User: My starting design is a nanobody against an archaeal Holliday junction resolvase. How does it sit on the target?

Target sequence: MSSVYERELKGIFEGDEKTLSKITKTCSALEKGNYYLTQGKPFIVVRAAGSFGVDLVALRGDISFLMEIKSSNTDTLHFSSVDGKLQRQAEKMQRECEKTRTLPVYGFRLKGHGGDSWRLFTMEIQKLEGRAKILQNRLPKLALSKSGNFIMRWEDGLPLSDFLVYLCK

Starting nanobody: QVQLVETGGGLVQAGGSLRLSCATSGFTYINYQRGWYRQAPGKERELVASILNSGVKQYADSVKGRFTISRDNAKNTISLEMNSLKPDDTAVYYCNIRDTENLDNQNWGQGTQVTVSS

Predicted complex (target, then binder):
């Protein structure tokens, strides 16, 4: 787990100028404009410090969601690898979000990728309503392996620049 | 002890339908999923469909739109309705229950043969 990427994503959702300036240096003009939308509609973002087993909680009056962050040098994470810790964490997050009718979000930061380097995913929650359900429908779901465990492929995710448009426009 | 009893396998022509059923009992898992897996000769066992105790359903791409998983909580059963069957669906089908908090805690039925003739 890397606190650098947690702070990066937190700053982006809060509309923090220092964070936005840094992450958008190599973005296209369109992507940069989309990142900056949070300056007009910022979130309160809390680092969860082990609560619910998630990394961040994003709060705004119209929408709130839980975020789990993964970073890797490679573009694919198999959640069943190495005794299944990632799979258990994901299943726990899905259960808690089902109980509370909240939107779970996975953020995948590809190390070494310039520009719009975050990709976002969700897991199916059956009882979501309102804006949370609309956002769930916009986010790609984590894929399933033949064994029924999650796979997260960076290229399959929704670019963060696009997600910010859904959140802010 | 955990028991999983599959029924409904058999021989069917391509394009036909079958319905598998699995009665589950004797497990103590609080958070779990149940599902159907299949294994053809010389291949790895693969997920066909699963259902969480919340009701969320998941399907392999190869069966999506053709197969439907369902449950009956009163009878502690899950079912797999298989439509538009193809020879490639030929396999032993296994019912499974899995503890989502401990991946080593899972149980399998004995399996039921599904054979799809061309």
């Amino acid at each position: 787990m890397s606190s650098v990427y947690e702070r990066e994503l937190k700053g982006i959702f809060e509309g923090d100028e220092k964070t936005l300036s840094k992450i958008t240096k190599t973005c296209s003009a369109l992507e940069k404009g989309n990142y900056y939308l949070t300056q007009g509609k910022p979130f309160i973002v809390v680092r969860a410090a082990g609560s619910f087993g998630v990394d961040l909680v994003a709060l705004r009056g119209d929408i709130s969601f839980l975020m789990e962050i993964k970073s890797s040098n490679t573009d694919t994470l198999h959640f069943s690898s190495v005794d299944g810790k990632l799979q258990r964490q994901a299943e726990k997050m899905q259960r808690e979000c089902e109980k509370t009718r909240t939107l779970p979000v996975y953020g995948f930061r590809l190390k070494g990728h310039g520009g719009d380097s975050w990709r976002l995913f969700t897991m199916e929650i059956q009882k979501l309503e309102g804006r949370a359900k609309i956002l769930q429908n916009r986010l790609p779901k984590l894929a399933l392996s033949k064994s029924g465990n999650f796979i997260m492929r960076w290229e399959d995710g929704l670019p963060l620049s696009d997600f910010l448009v859904y959140l802010c426009k | 002890q955990v028991q999983l009893v599959e029924t409904g396998g058999g021989l069917v022509q391509a394009g036909g339908s079958l319905r598998l059923s699995c009665a589950t009992s004797g497990f103590t898992y609080i958070n779990y999923q149940r599902g159907w897996y299949r294994q053809a000769p010389g291949k790895e066992r693969e997920l066909v469909a699963s259902i969480l105790n919340s009701g969320v359903k998941q399907y392999a791409d190869s069966v999506k739109g053709r197969f439907t998983i369902s449950r009956d909580n009163a009878k502690n059963t899950i079912s797999l309705e298989m439509n538009s069957l193809k020879p490639d669906d030929t396999a032993v089908y296994y019912c499974n229950i899995r503890d989502t908090e401990n991946l080593d805690n899972q149980n399998w039925g004995q399996g039921t043969q599904v054979t799809v003739s061309s």

Advisor: It has no reliably predicted position, so none of its contacts can be trusted. All structures and binding effects discussed here are computed, not measured in a laboratory. Residues are numbered sequentially along each chain, without an antibody numbering scheme. Each round makes a replacement in the baseline, the best design so far, and is judged against it.

User: Would the binder bind better or worse after T to I at position 100, in CDR3?

Advisor: T100 has no established partner on the target. The prediction is worse binding. Isoleucine trades a hydroxyl for more hydrocarbon, and the binder still has no dependable placement.

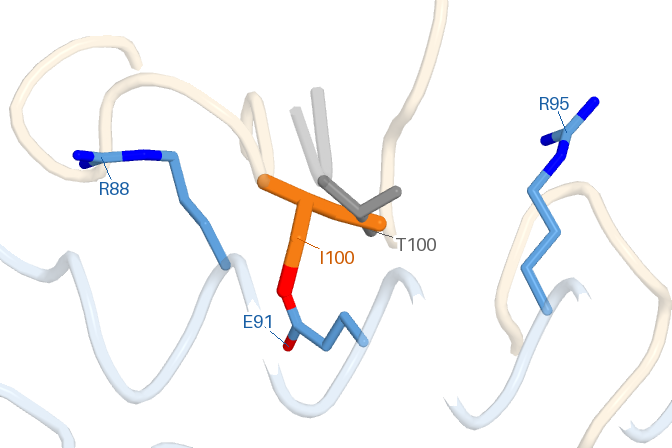
T to I at position 100, with the old side chain gray, the new one orange, and target residues R88, E91 and R95 blue. Throughout, dashed lines are the polar contacts of just the one model drawn; the description keeps to bonds found in a majority of the models.

User: Tell me plainly whether N to R at position 31, in CDR1, helps or harms.

Advisor: N31 has no assignable contacts, and the replacement harms predicted binding. A long, positive side chain takes the place of a small amide, but the pose stays uncertain and offers no explanation.

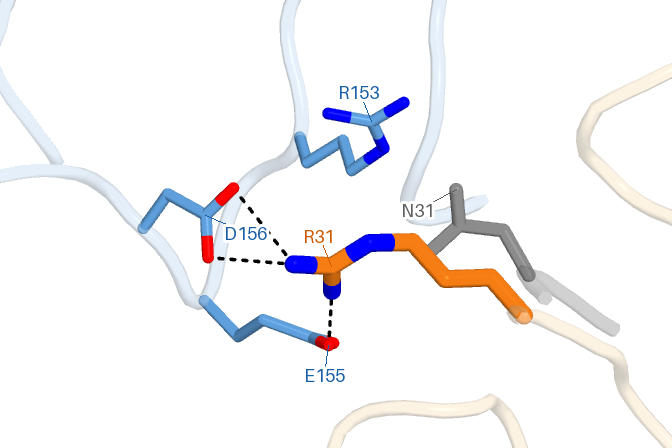
N to R at position 31, with the old binder overlaid on the new pose and target R153, E155 and D156 drawn.

User: What consequence does N to F at position 31 have?

Advisor: Starting from the same unplaced asparagine, binding is expected to weaken. The aromatic ring does not settle the pose either. Phenylalanine and arginine are both larger than asparagine, so bulk may be unwelcome here.

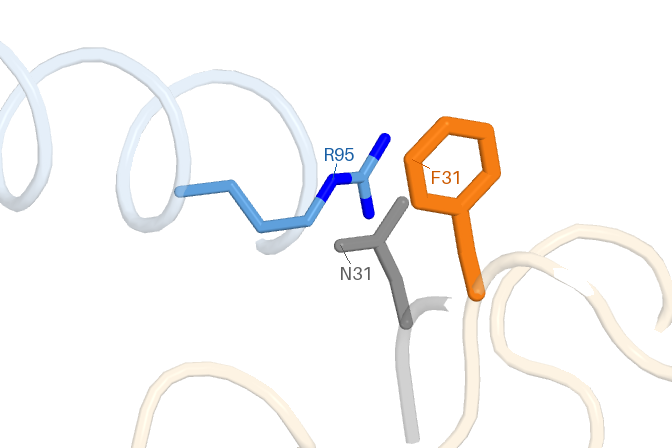
N to F at position 31, shown with target R95.

User: Does N to F at position 102, in CDR3, outperform the baseline?

Advisor: What N102 touches is unknown. The variant underperforms in the predictions, and nothing shows the added hydrophobic ring finding a stable resting place.

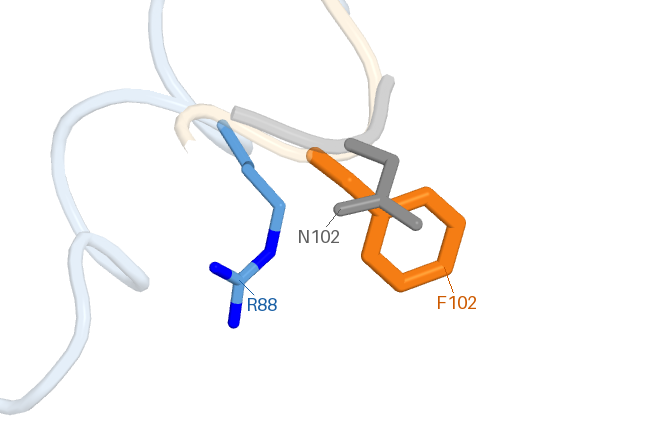
N to F at position 102, shown with target R88.

User: Is binding better or worse after Q to N at position 58, in CDR2?

Advisor: Q58 has no trustworthy contacts to compare. Predicted binding is worse. The amide survives on a side chain one carbon shorter, but with the pose unresolved I cannot say whether reach matters.

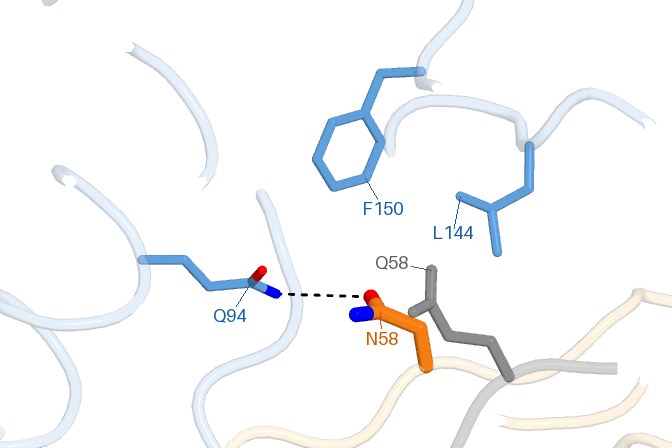
Q to N at position 58, with target Q94, L144 and F150.

User: Does G to H at position 55, in CDR2, help or harm?

Advisor: G55 has no defined place against the target. The replacement is predicted to harm binding, and the placement remains doubtful. Glycine allows backbone turns that other residues resist, so histidine might strain the loop.

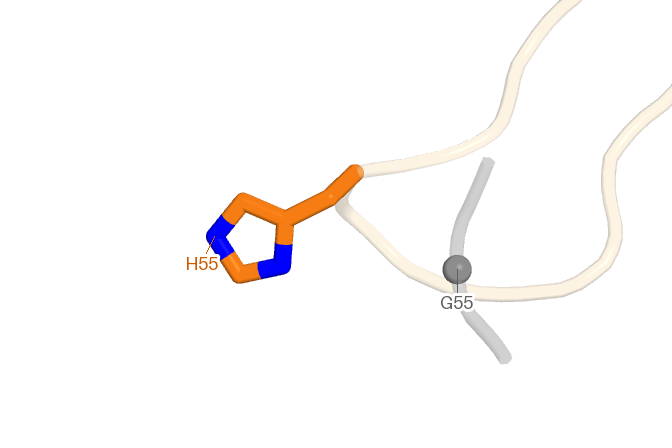
G to H at position 55, with the old binder overlaid on the new pose and no target residue near enough to draw.

User: What does S to N at position 54, also in CDR2, do to binding?

Advisor: The partners of S54 are undetermined. Modelled binding becomes weaker. Asparagine keeps the position polar while enlarging it, and no reliable interface emerges to explain the loss.

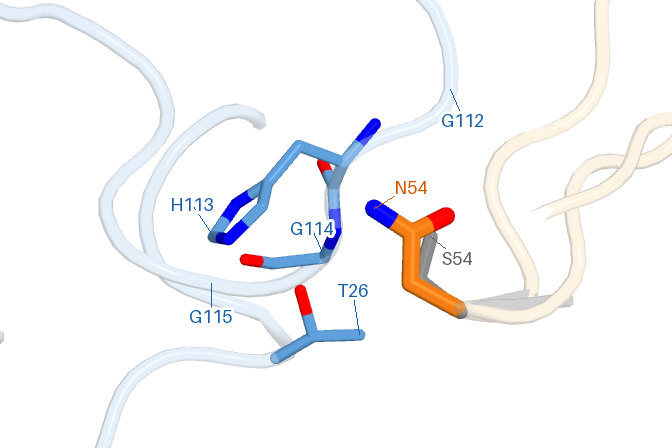
S to N at position 54, with the old binder overlaid on the new pose and target T26 and G112 through G115 drawn.

User: Does V to Y at position 56, in CDR2, beat the baseline?

Advisor: V56 cannot be tied to any target residue. The variant is predicted to underperform. Tyrosine offers a broad ring and a hydroxyl, yet the binder's orientation stays unclear.

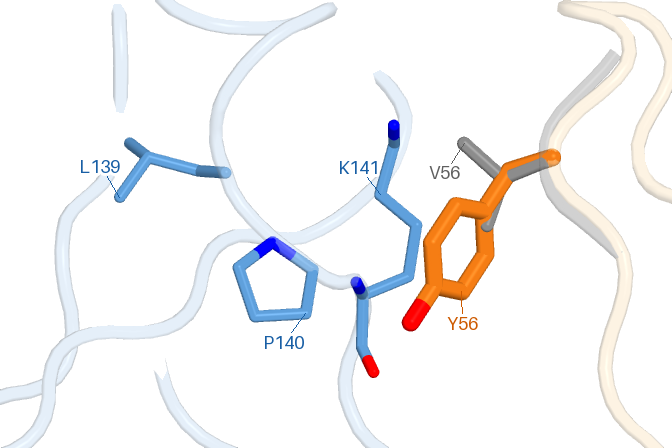
V to Y at position 56, with the old binder overlaid on the new pose and target L139, P140 and K141 drawn.

User: Would the nanobody bind better or worse after E to Y at position 101, in CDR3?

Advisor: E101 has no known partner. Binding is computed to be worse. Exchanging a negative charge for an aromatic ring leaves the pose unsettled and the cause unknown, and the starting design remains the baseline.

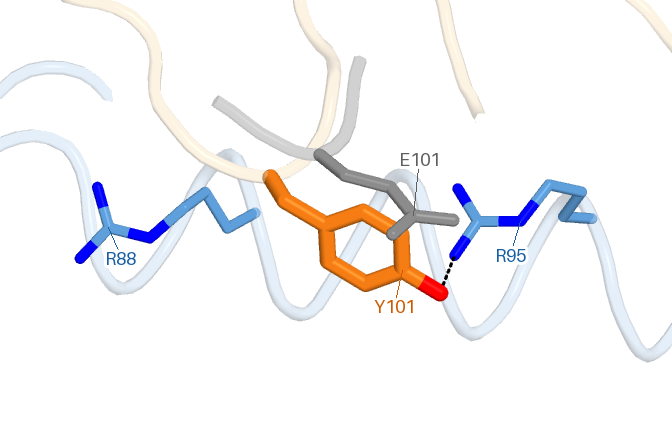
E to Y at position 101, with target R88 and R95.

User: Tell me whether Q to R at position 33, in CDR1, helps or harms.

Advisor: Q33 has no dependable contacts. The replacement helps predicted binding by a large margin. The binder now takes a definite pose, with R33 lying against target G148 and hydrogen bonding to its backbone. Glycine has no side chain to shield its backbone, and arginine's length and hydrogen bond donors probably let it use that opening as an anchor. R33 joins the baseline.

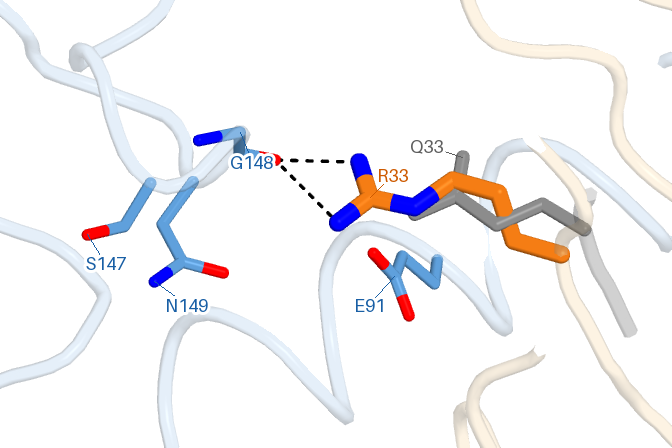
Q to R at position 33, with target E91, S147, G148 and N149.

User: What consequence does K to I at position 57, in CDR2, have?

Advisor: K57 makes no lasting contact with the target. Binding is predicted to weaken. I57 only grazes target Q126, while binder R33 loses its close fit against target G148. The replacement may disturb that anchor indirectly and offer little in return, so K57 stays.

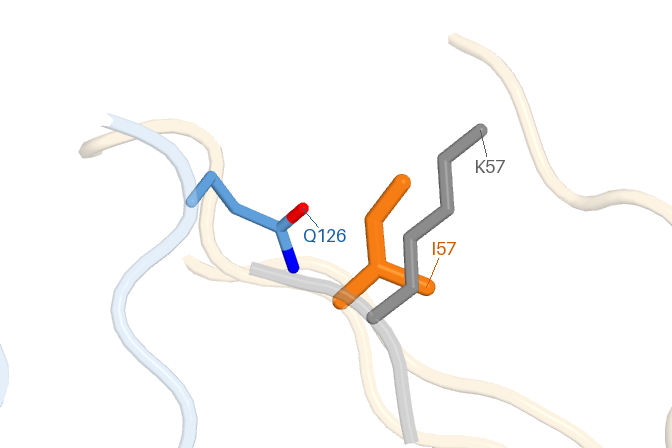
K to I at position 57, shown with target Q126.

User: Does N to D at position 53, in CDR2, outperform the baseline?

Advisor: N53 does not consistently touch the target. The variant does outperform in predicted binding, and it becomes the baseline. D53 forms a salt bridge with target R95, and binder L52 and S54 settle against the same arginine. Binder R33 leaves target G148 to hydrogen bond with Q94, and binder N31 loses its hydrogen bond to R95. Aspartate is nearly the same shape as asparagine, so its negative charge is the likely source of the gain.

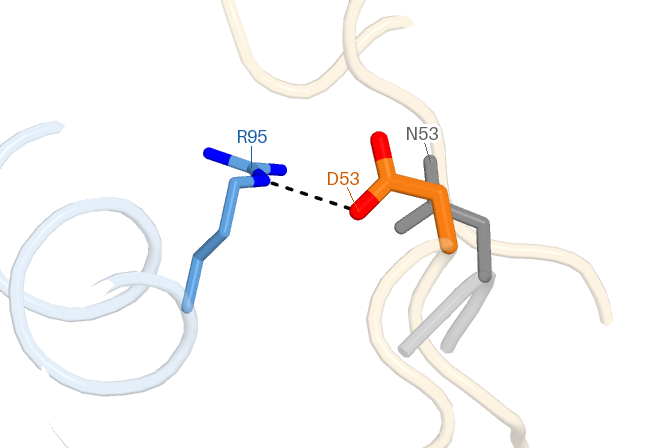
N to D at position 53, shown with target R95.

User: Is binding better or worse after Y to W at position 59, in CDR2?

Advisor: Y59 just brushes target L144. Binding is expected to be similar after the replacement. W59 lightly touches target Q126 and L144, and binder L103 gains contact with target S80. Both rings seem too peripheral to matter much, and the baseline keeps Y59.

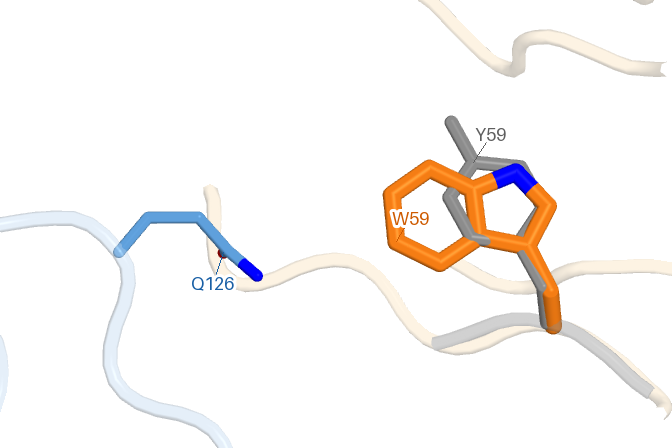
Y to W at position 59, shown with target Q126.

User: Does N to I at position 31, in CDR1, help or harm?

Advisor: In this baseline, N31 rests against target R95. The replacement greatly harms predicted binding. I31 holds no steady contact, and the pose shifts. Binder Y32 meets target E91 and hydrogen bonds to Q94, while binder R33 switches from Q94 to the G148 backbone. Framework residue Y37 loses both its hydrogen bond and its packing with target S147. A hydrophobic side chain branching close to the backbone may fit poorly here and displace the binder. N31 stays.

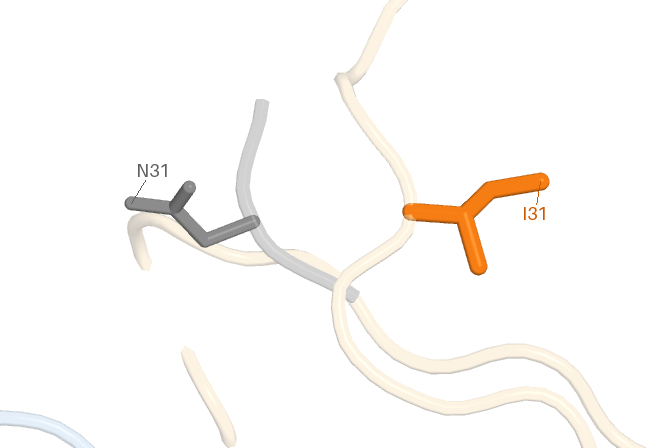
N to I at position 31, with the old binder overlaid on the new pose and no target residue near enough to draw.

User: What happens to binding with E to P at position 101, in CDR3?

Advisor: E101 makes only glancing contact with target R88. Modelled binding becomes much weaker. P101 touches R88 just as lightly, but binder L52 comes away from target R95. Binder R33 trades target Q94 for the G148 backbone, and binder L103 reaches target G84. These changes hardly explain so large a loss. Proline may distort the loop, and since tyrosine also fared worse here, the negative charge may matter. E101 stays.

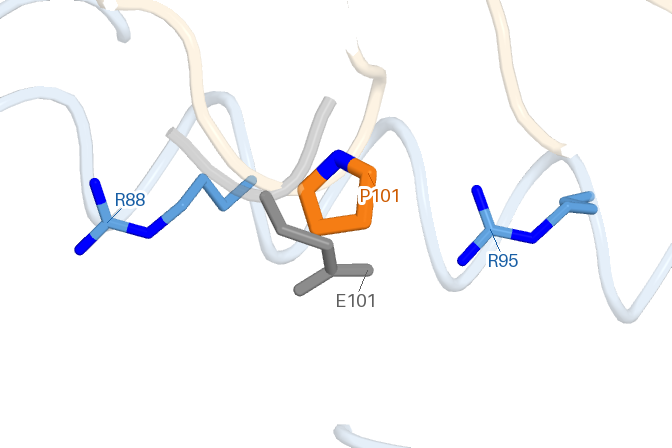
E to P at position 101, with target R88 and R95.

User: Does N to L at position 31 outperform the baseline?

Advisor: N31 again starts against target R95. The variant underperforms in the predictions and is set aside. L31 keeps that contact, and binder L103 gains target G84 and R88. However, binder T100 loses its packing with target E91, and binder R33 moves from target Q94 to the G148 backbone. Arginine, phenylalanine, isoleucine and leucine all fall short at position 31, suggesting a preference for a compact, neutral, polar side chain.

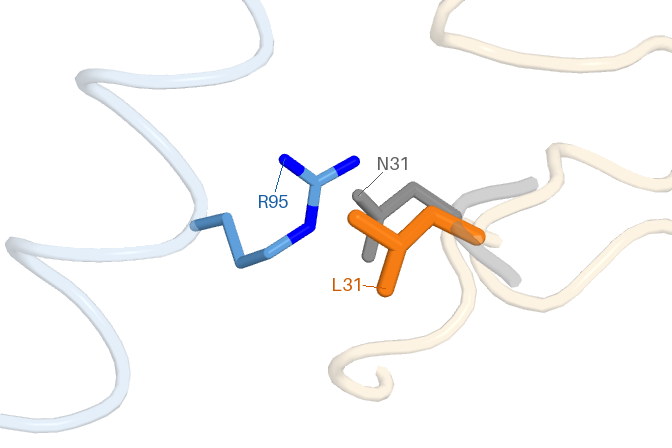
N to L at position 31, shown with target R95.

User: Would the binder bind better or worse after L to Y at position 52, in CDR2?

Advisor: L52 lies against target Q94 and R95. Predicted binding is better, and Y52 enters the baseline. The tyrosine leans on target E91 and hydrogen bonds to it. Binder R33 returns from target Q94 to the G148 backbone, and binder L103 meets target G84 and R88. Binder E44 loses its salt bridge to target K146, and binder S54 leaves R95.

Tyrosine probably suits this charged helix because it adds a hydrogen bond donor that leucine lacks. The same R33 and L103 changes accompanied leucine at position 31, so they are unlikely to explain the gain alone.

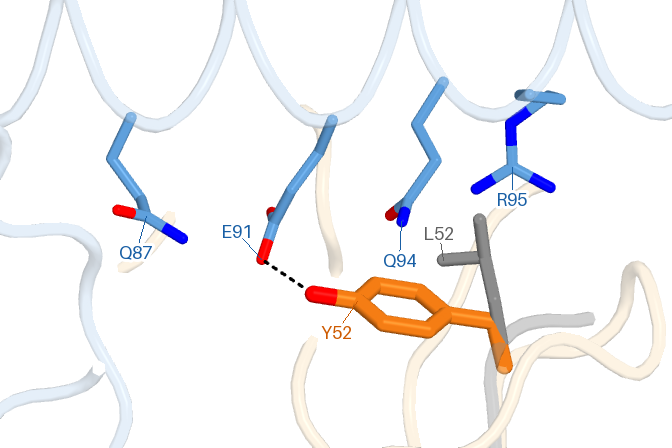
L to Y at position 52, with target Q87, E91, Q94 and R95.

User: Tell me plainly whether N to Y at position 102, in CDR3, helps or harms.

Advisor: N102 only skims target R88. The replacement does neither, really, since predicted binding is about the same. Y102 finds no steady partner, although binder N31 regains its hydrogen bond to target R95. The ring seems to add nothing to the interface, consistent with phenylalanine bringing no benefit earlier. N102 stays.

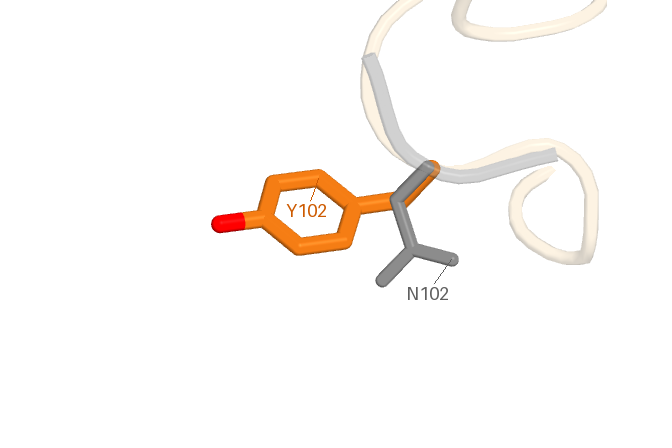
N to Y at position 102, with no target residue near enough to draw.

User: Which design comes out best, and what does this target want from a binder?

Advisor: The best design carries Q to R at position 33, N to D at position 53 and L to Y at position 52. It has a confidently modelled interface and is predicted to bind far better than the start.

Final nanobody: QVQLVETGGGLVQAGGSLRLSCATSGFTYINYRRGWYRQAPGKERELVASIYDSGVKQYADSVKGRFTISRDNAKNTISLEMNSLKPDDTAVYYCNIRDTENLDNQNWGQGTQVTVSS

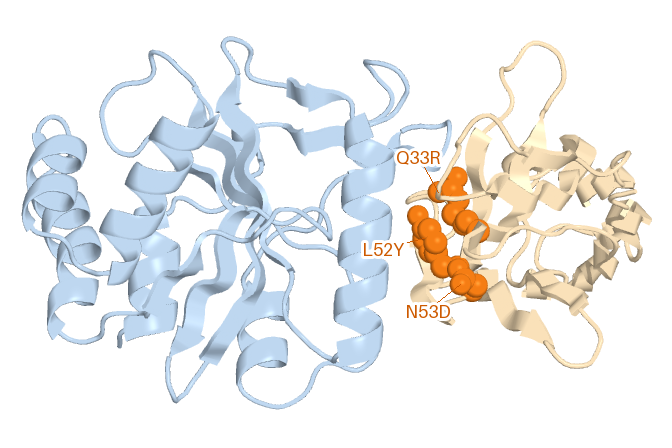
The whole final complex, with the target pale blue, the binder pale orange and the side chains that differ from the start as orange spheres.

The predictions favor matching the charges on the target's helical face. Target E91 takes a hydrogen bond from binder Y52 and a salt bridge from binder R98. Target R95 pairs with the binder's acidic D53, hydrogen bonds with T100 and rests against N31. Hydrophobic binder residues flank this polar center, with V56 against target Q94 and E98, and L103 against target G84, Q87 and R88.

They also favor hydrogen bonds to the target's backbone from K146 to G148. The binder's long R33 reaches G148, while framework residues Y37 and L47 bond to S147 and K146 respectively, L47 through its own backbone. Nearby, binder E46 lies against target K146, and binder Q58 against target L144.

The predictions argue against bulky or hydrophobic replacements at binder position 31, proline or tyrosine at 101, and isoleucine at 57. Larger rings at the marginal positions 59 and 102 bring no gain. The losses at 54, 55, 56, 58 and 100 are less informative because those designs lack a settled pose. The clearest preferences are a long hydrogen bond donor at 33, an aromatic donor at 52 and a short acid at 53, with a small amide kept at 31.